The target was ADP-ribose pyrophosphatase from Chloroflexota: MSPLQIERTQSSETVFDGRLIDVRRDTVRLPNGMTAEREIVVHPNVIGVVPELPDGRIVLVRQFRKSAERILLEIPAGGIDEGETPEQAVAREMAEETGYRVGSVESLGSFYTSPGYSTEFMYLFTATDLESGPPTEDTDEIEVVELPLADALSRLPDREMADAKTQIALLLYARRQESR

The starting antibody Fv, numbered sequentially along each chain, was: VH: EVQLQESGPSLVKPSQTLSLTCSVTGDSVKKKGWSWIRKFPGNKLEYMGYITKKGKTKYHPSLKSRISITRDTSKNQHYLQLSSVTTEDTATYYCANKGLEYWGEGTLVTVSA VL: DIVLTQSPATLSVTPGDSVSLSCRASQSVAFTLHWYQQKSHESPRLLIKYVKQLVSGIPSRFSGSGSGTDFTLSINSVETEDFGMYFCQQSISRNFTFGGGTKLEIK

Here is the predicted structure of the unmutated complex.
Amino acid sequence: MSPLQIERTQSSETVFDGRLIDVRRDTVRLPNGMTAEREIVVHPNVIGVVPELPDGRIVLVRQFRKSAERILLEIPAGGIDEGETPEQAVAREMAEETGYRVGSVESLGSFYTSPGYSTEFMYLFTATDLESGPPTEDTDEIEVVELPLADALSRLPDREMADAKTQIALLLYARRQESR
Amino acid sequence: EVQLQESGPSLVKPSQTLSLTCSVTGDSVKKKGWSWIRKFPGNKLEYMGYITKKGKTKYHPSLKSRISITRDTSKNQHYLQLSSVTTEDTATYYCANKGLEYWGEGTLVTVSA
Amino acid sequence: DIVLTQSPATLSVTPGDSVSLSCRASQSVAFTLHWYQQKSHESPRLLIKYVKQLVSGIPSRFSGSGSGTDFTLSINSVETEDFGMYFCQQSISRNFTFGGGTKLEIK
Repeated sequence: MSPLQIERTQSSETVFDGRLIDVRRDTVRLPNGMTAEREIVVHPNVIGVVPELPDGRIVLVRQFRKSAERILLEIPAGGIDEGETPEQAVAREMAEETGYRVGSVESLGSFYTSPGYSTEFMYLFTATDLESGPPTEDTDEIEVVELPLADALSRLPDREMADAKTQIALLLYARRQESR
Repeated sequence: EVQLQESGPSLVKPSQTLSLTCSVTGDSVKKKGWSWIRKFPGNKLEYMGYITKKGKTKYHPSLKSRISITRDTSKNQHYLQLSSVTTEDTATYYCANKGLEYWGEGTLVTVSA
Repeated sequence: DIVLTQSPATLSVTPGDSVSLSCRASQSVAFTLHWYQQKSHESPRLLIKYVKQLVSGIPSRFSGSGSGTDFTLSINSVETEDFGMYFCQQSISRNFTFGGGTKLEIK
């Protein structure tokens, strides 16, 4: 079997220029010499964080997700702003969504969220040495939920936890805790 | 290499709208976010707000009813408008990139009858 | 707003002295604290970002330290071009705020 080959972009057209995302249509050359079209959602890269309190509870957020039409329980997450490193975005998003100021961050992994059509790439972190404070943004649509890890894991089958990045983060975090 | 240049009137009458232009060279206005800052007499700096590369704006709460930050990507410029000015709006106005890493030269705007 | 209080308001020194400028935040800003220099008739210049990251082209005699609510800008062996105003700025909130400044002047 021949090695997989890249698809060379021949042309690219933005077909939707949105507030958060762009959608573009690329015409690509396939390895067999033919052309095809690819519909690509251009999304900013993001962070997600498993924040750990001194007593071993983790900090989650509950919010309504319009695209899923559901209230979901999730790890705190958000976009990486222009000029930020992923770690700097963790500090800002934690303060915005939960009010917690983060003292230390550690990588937990990274992945594409939906590479079949989206450019979105997620960096996961654990965060420790948390110091409470007022949220730096209005959080009327966000509820902070603090749970022991075991309780959060027991909820993974629930519809409330039907968020891929949250399940991945909690399972990776649980595995890390087991090997310590 | 990136240069920012503020332009506009140096004198504005109370109740009028202050309008400033930031011209950008060496970088693209549509691909980045941009900020406006002002410095009052007495060395007080106030962050006024920003516009993102997607066109979203966020403004200082005290200015929210009076401020507009916009851009024209074909001219590679971004703009500040501040309505209903008073003498308390007398300041040196700066444009900068959103992260405040590089700043324009600043322009003094005096609000006086 | 998050208030940043700088002290002293004025610091008079002789070239060659080593100095420390203080910035205190009204609430924790974690590690999102930045320092700017502004000389007479110039625009502000970013010196240090995120507490201790020296910006490219800034002399190594500048350094920063601190976390949470208490931060320090240090200048080891002040040079004549260092005189001017120094401001701290926080970015834990998207509503950025600046300190009131410290004037570094020749004795």

All structures and outcomes described here were predicted computationally, and none was tested by experiment.

## Round 1

VL F31L and VL I92L altered two hydrophobic residues that lay against a target helix, the phenylalanine on Q88 and A91 and the isoleucine on A91 and A95. The interface was predicted to become much weaker, and the starting design remained the parent. VL L92 reached target A95, R101 and T136, but VL L31 found no steady partner. Shifting both residues off A91 at once may have been the cost.

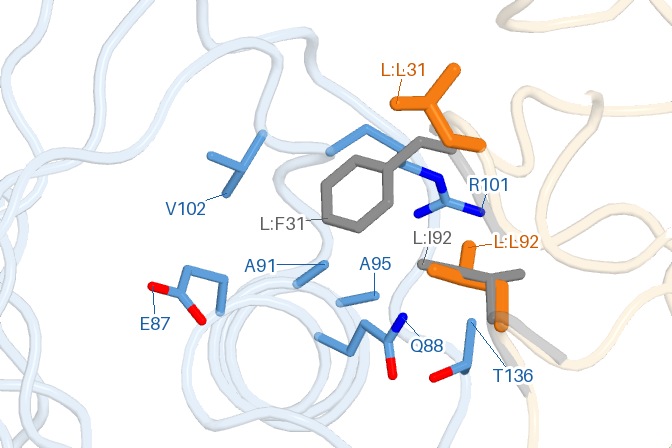
VL I92L and F31L are shown near target Q88, A91, A95 and R101, with old side chains gray, new ones orange and target residues blue. Dashes in these pictures mark polar contacts in a single prediction; the discussion ignores those that don't recur across predictions.

## Round 2

VL F31L was next paired with VH G33D, where the glycine backbone hydrogen-bonded to target E82. Grafting these onto the parent left its modelled grip about unchanged, and neither was kept. VH D33 preserved the bond despite placing like charges together, and VL L31 again lost contact. A new backbone hydrogen bond from VL I92 to target T136 may have compensated.

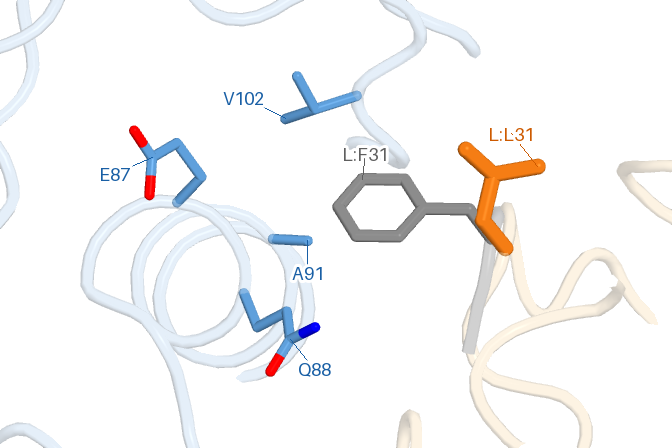
VL F31L is shown beside target E87, Q88, A91 and V102.

## Round 3

VH K58N replaced a lysine salt-bridged to target E137, while VL F31M replaced the ring on target Q88 and A91. The prediction was a severe impairment. The variant could not be placed confidently on the target, so loss of the charge pair and aromatic packing was only a plausible explanation.

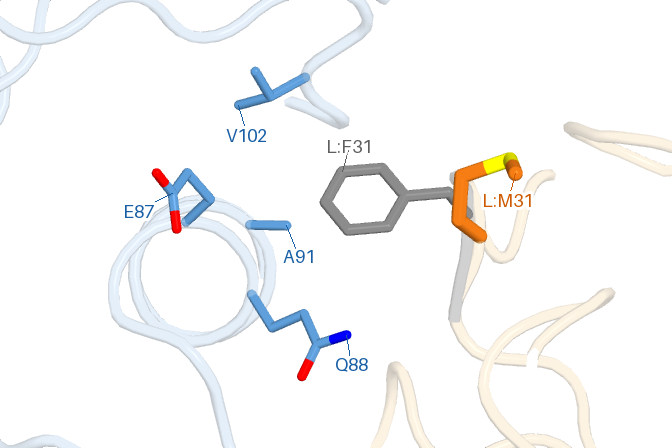
VL F31M is shown beside target E87, Q88, A91 and V102.

## Round 4

VH G99P, at a CDR-H3 position without steady contacts, accompanied VL I92L, whose isoleucine touched target A91 and A95. The change seemed to help predicted binding, and this variant became the parent. VH P99 rested on target G83, and VL L92 added R101 to the existing contacts. VL F31 and T32 gained packing on target E87 and Q88, respectively, while VL Y50 moved its hydrogen bond from Q88 to the T85 backbone. Proline may have stiffened its loop favorably, although its effect was not isolated.

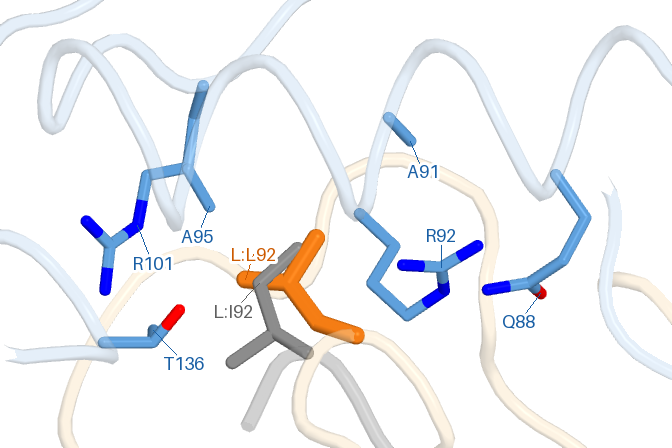
VL I92L is shown with target A91, A95, R101 and T136.

## Round 5

VL Q27E changed a glutamine that hydrogen-bonded to target R101 and touched P134. VL R94W changed an arginine that formed salt bridges with target D81 and E96, close to the like-charged R92. In silico, affinity declined sharply relative to the parent. No reliable binding mode emerged, possibly because a bulky, neutral ring could not satisfy the acidic pair.

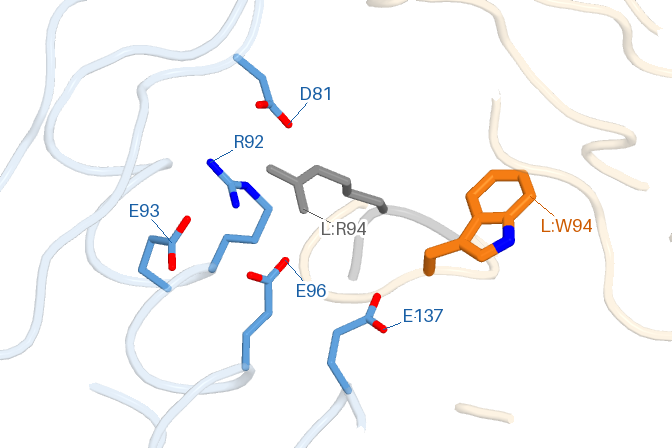
VL R94W is overlaid on the parent's pose near target D81, R92 and E96.

## Round 6

VH G33H and VL S91T enlarged two small residues that hydrogen-bonded to target E82 and Q88, respectively. Set against the parent, the variant's computed affinity came out far behind. Its position on the target was uncertain, leaving no contacts to explain the loss, although crowding at either site was conceivable.

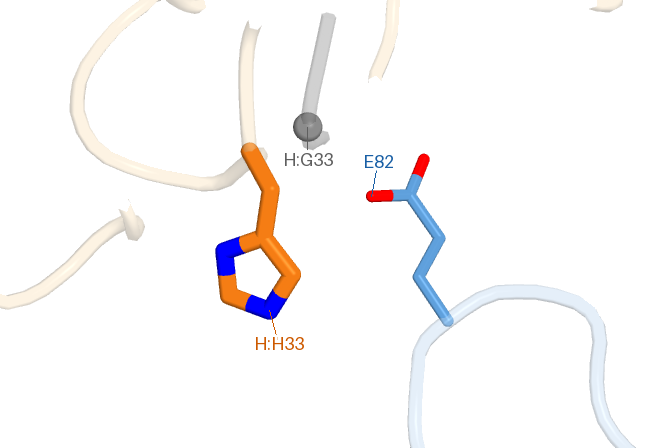
VH G33H is shown next to target E82.

## Round 7

VL Q27T and VL S28R altered neighbors that both hydrogen-bonded to target R101, the glutamine also touching P134. The interface was predicted to become weaker. VL T27 still bonded to R101, and VL R28 formed salt bridges with target D129 and E131. Elsewhere, VL R94 gained a bridge to target E93, but VL F31 left A91 and VL Y50 exchanged T85 for bonds to G83 and Q88. The added charge pairs apparently failed to repay the disturbed packing.

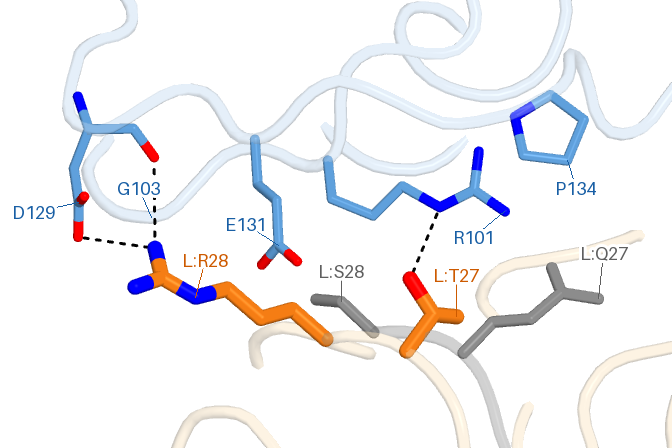
VL S28R and Q27T are shown with target R101, D129, E131 and P134.

## Round 8

VL F31Y added a hydroxyl to the ring contacting target E87, Q88, A91 and V105, and VL S91H replaced the serine bonded to Q88. Introducing them greatly loosened the parent's modelled grip. No dependable complex was obtained. As in round 6, a larger residue occupied VL 91, suggesting limited room there without proving it.

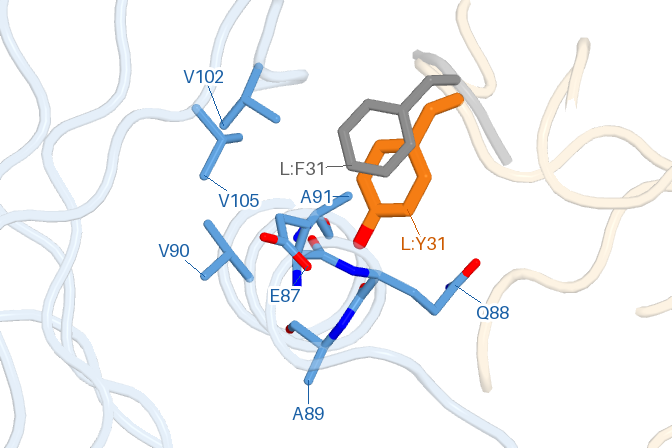
VL F31Y is overlaid on the parent's pose near target E87, Q88, A91 and V105.

## Round 9

VL Y50R replaced the tyrosine on target T85 and Q88, and VL R94K replaced the arginine bridging target D81 and E96. Modelling indicated a large impairment, with no well-defined arrangement of the partners. Lysine retains the charge but lacks arginine's broad hydrogen-bonding group, which may have mattered. The new charge at VL 50 could equally have contributed.

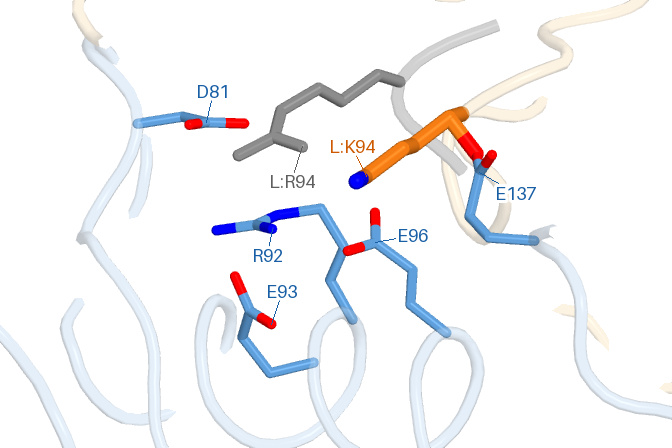
VL R94K is shown among target D81, R92, E93 and E96.

## Round 10

VL A30V and VL T32F enlarged an alanine that only grazed target V102 and a threonine resting on Q88. The pair appeared to benefit predicted binding and was carried forward. VL V30 met target R101, while VL F32 spread across Q88, A91 and R92. VH K56 and VL L92 gained packing on target R19 and T136, respectively, although contacts with G83, T85 and E87 were lost. Broader hydrophobic coverage of the helix and adjacent strand probably outweighed those losses.

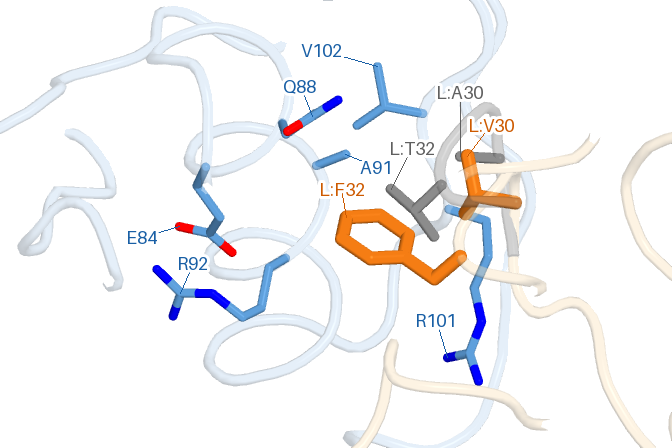
VL T32F and A30V are shown against target Q88, A91, R92 and R101.

## Round 11

VL F32L and VL Y50L exchanged two aromatic residues on target Q88, the former also covering A91 and R92. Computed affinity was on par with that of the parent, which was retained. Both leucines touched only Q88, but VL F31, L92 and R94 picked up packing on target E87, A91 and R92, respectively, perhaps making up the difference.

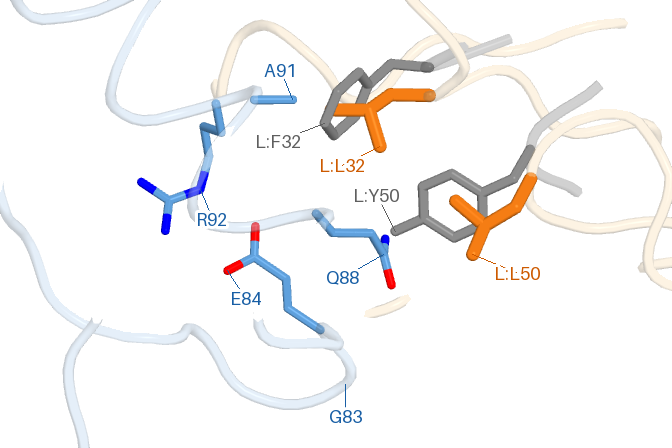
VL F32L and Y50L are shown with target E84, Q88, A91 and R92.

## Round 12

VL Y50Q replaced the ring on target Q88, and VL R94M neutralized the partner of target D81 and E96. Predicted affinity fell far behind the parent's, and the binding geometry was unresolved. Methionine is long but cannot form salt bridges, which again implicated the missing arginine, though not in isolation.

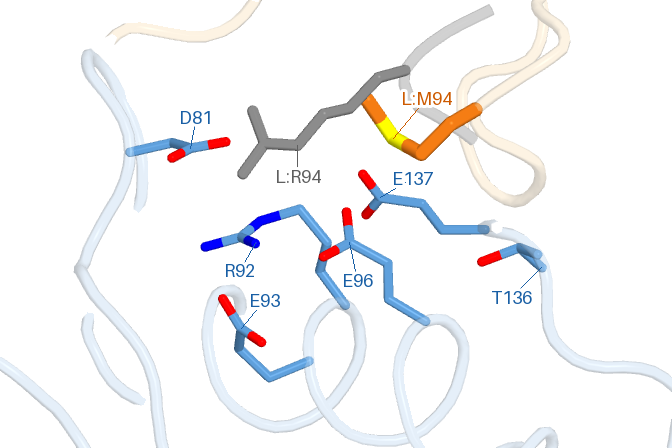
VL R94M is shown among target D81, R92, E93 and E96.

## Round 13

VH K32S shortened a lysine that merely brushed target E82, and VL F31L removed the ring on Q88 and A91. The interface was expected to be neither stronger nor weaker, so the parent stood. VH S32 remained marginal and VL L31 made no lasting contact, while VH P99 gained target E82 and VH K56 lost R19. Both original side chains seemed dispensable in this background.

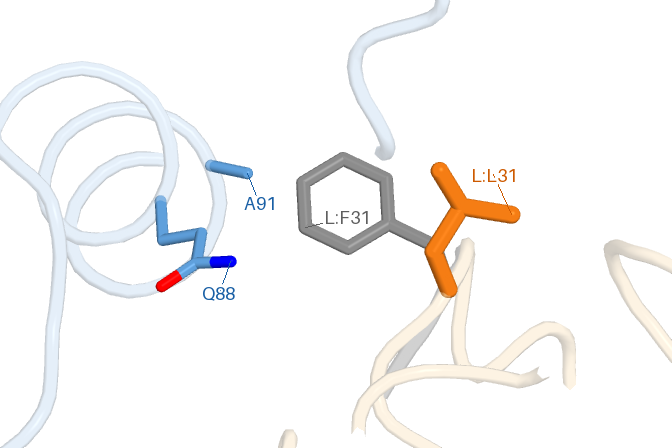
VL F31L is shown beside target Q88 and A91.

## Round 14

VH G55R, at a glycine in slight contact with target R19, was combined with VL F31Y at the ring on Q88 and A91. The change seemed to improve modelled binding, giving a new parent. VH R55 formed a salt bridge with target D17, hydrogen-bonded to the D17 and G18 backbones, and bonded through its own backbone to R19. VL Y31 kept only Q88, and VH P99 gained target E82. The arginine's polar network was the likelier contributor, but the substitutions were not tested separately.

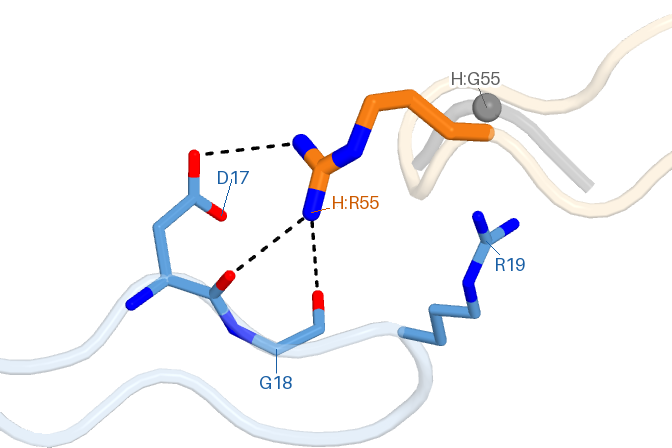
VH G55R is shown with target D17, G18 and R19.

## Round 15

VL Y50I replaced a tyrosine that both lay against and hydrogen-bonded to target Q88, while VL S93A trimmed a serine on T136. The prediction was a probable tie, and neither was adopted. Both new residues preserved the packing, suggesting that the two hydroxyls added little.

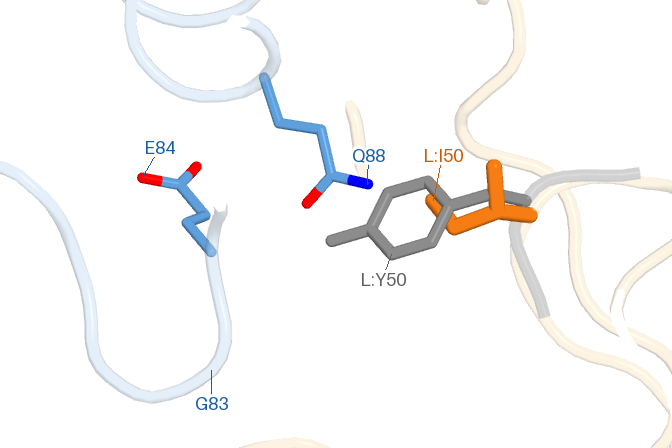
VL Y50I is shown near target G83, E84 and Q88.

## Round 16

VL Y31W enlarged the ring on target Q88, and VL R94N shortened the residue bridging D81 and E96. In silico, affinity declined relative to the parent. VL W31 shifted to target A91, while VL N94 managed only a hydrogen bond to E96, probably a poor exchange for the salt bridges.

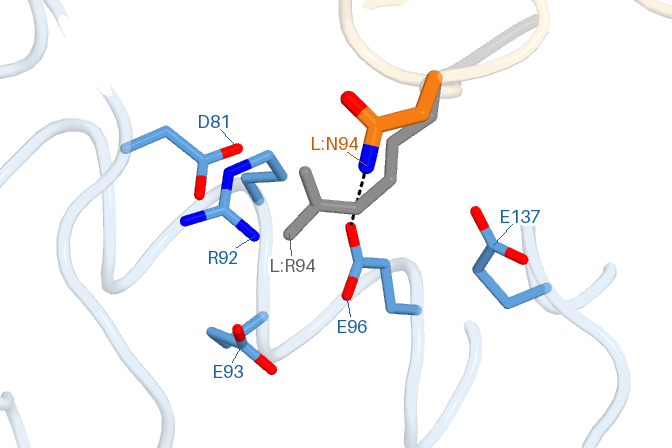
VL R94N is shown among target D81, R92, E93 and E96.

## The final design and the target's preferences

The best design came from round 14 and was predicted to bind far better than the start. It carried VH G55R and G99P with VL A30V, F31Y, T32F and I92L: VH: EVQLQESGPSLVKPSQTLSLTCSVTGDSVKKKGWSWIRKFPGNKLEYMGYITKKRKTKYHPSLKSRISITRDTSKNQHYLQLSSVTTEDTATYYCANKPLEYWGEGTLVTVSA VL: DIVLTQSPATLSVTPGDSVSLSCRASQSVVYFLHWYQQKSHESPRLLIKYVKQLVSGIPSRFSGSGSGTDFTLSINSVETEDFGMYFCQQSLSRNFTFGGGTKLEIK

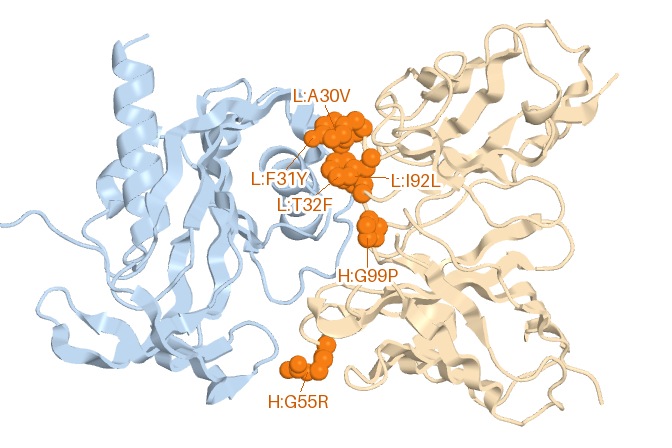
The final complex is shown with the target pale blue, the binder pale orange and the substituted side chains as orange spheres.

The predictions favored basic side chains facing the target's acidic residues: VH K54 at D17 and D22, VH R55 at D17, VH K58 at E137, VH K98 at D81, and VL R94 between D81 and E96. They also favored hydrophobic coverage of the target helix from Q88 to A95 and of nearby R101, supplied by aromatic VL F32 and aliphatic VL V30 and L92. VL Q27 and S28 added hydrogen bonds to R101, while the VH G33 backbone and rigid VH P99 met target E82.

Because substitutions came in pairs, individual preferences remained inferences. VL 50 tolerated leucine or isoleucine, and leucine at VL 31 or 32 could be accommodated, but brought no evident gain. The predictions argued against enlarging VL S91, against trading established packing for extra salt bridges, and most consistently against replacing VL R94, since every variant lacking it fared worse, even the one with lysine.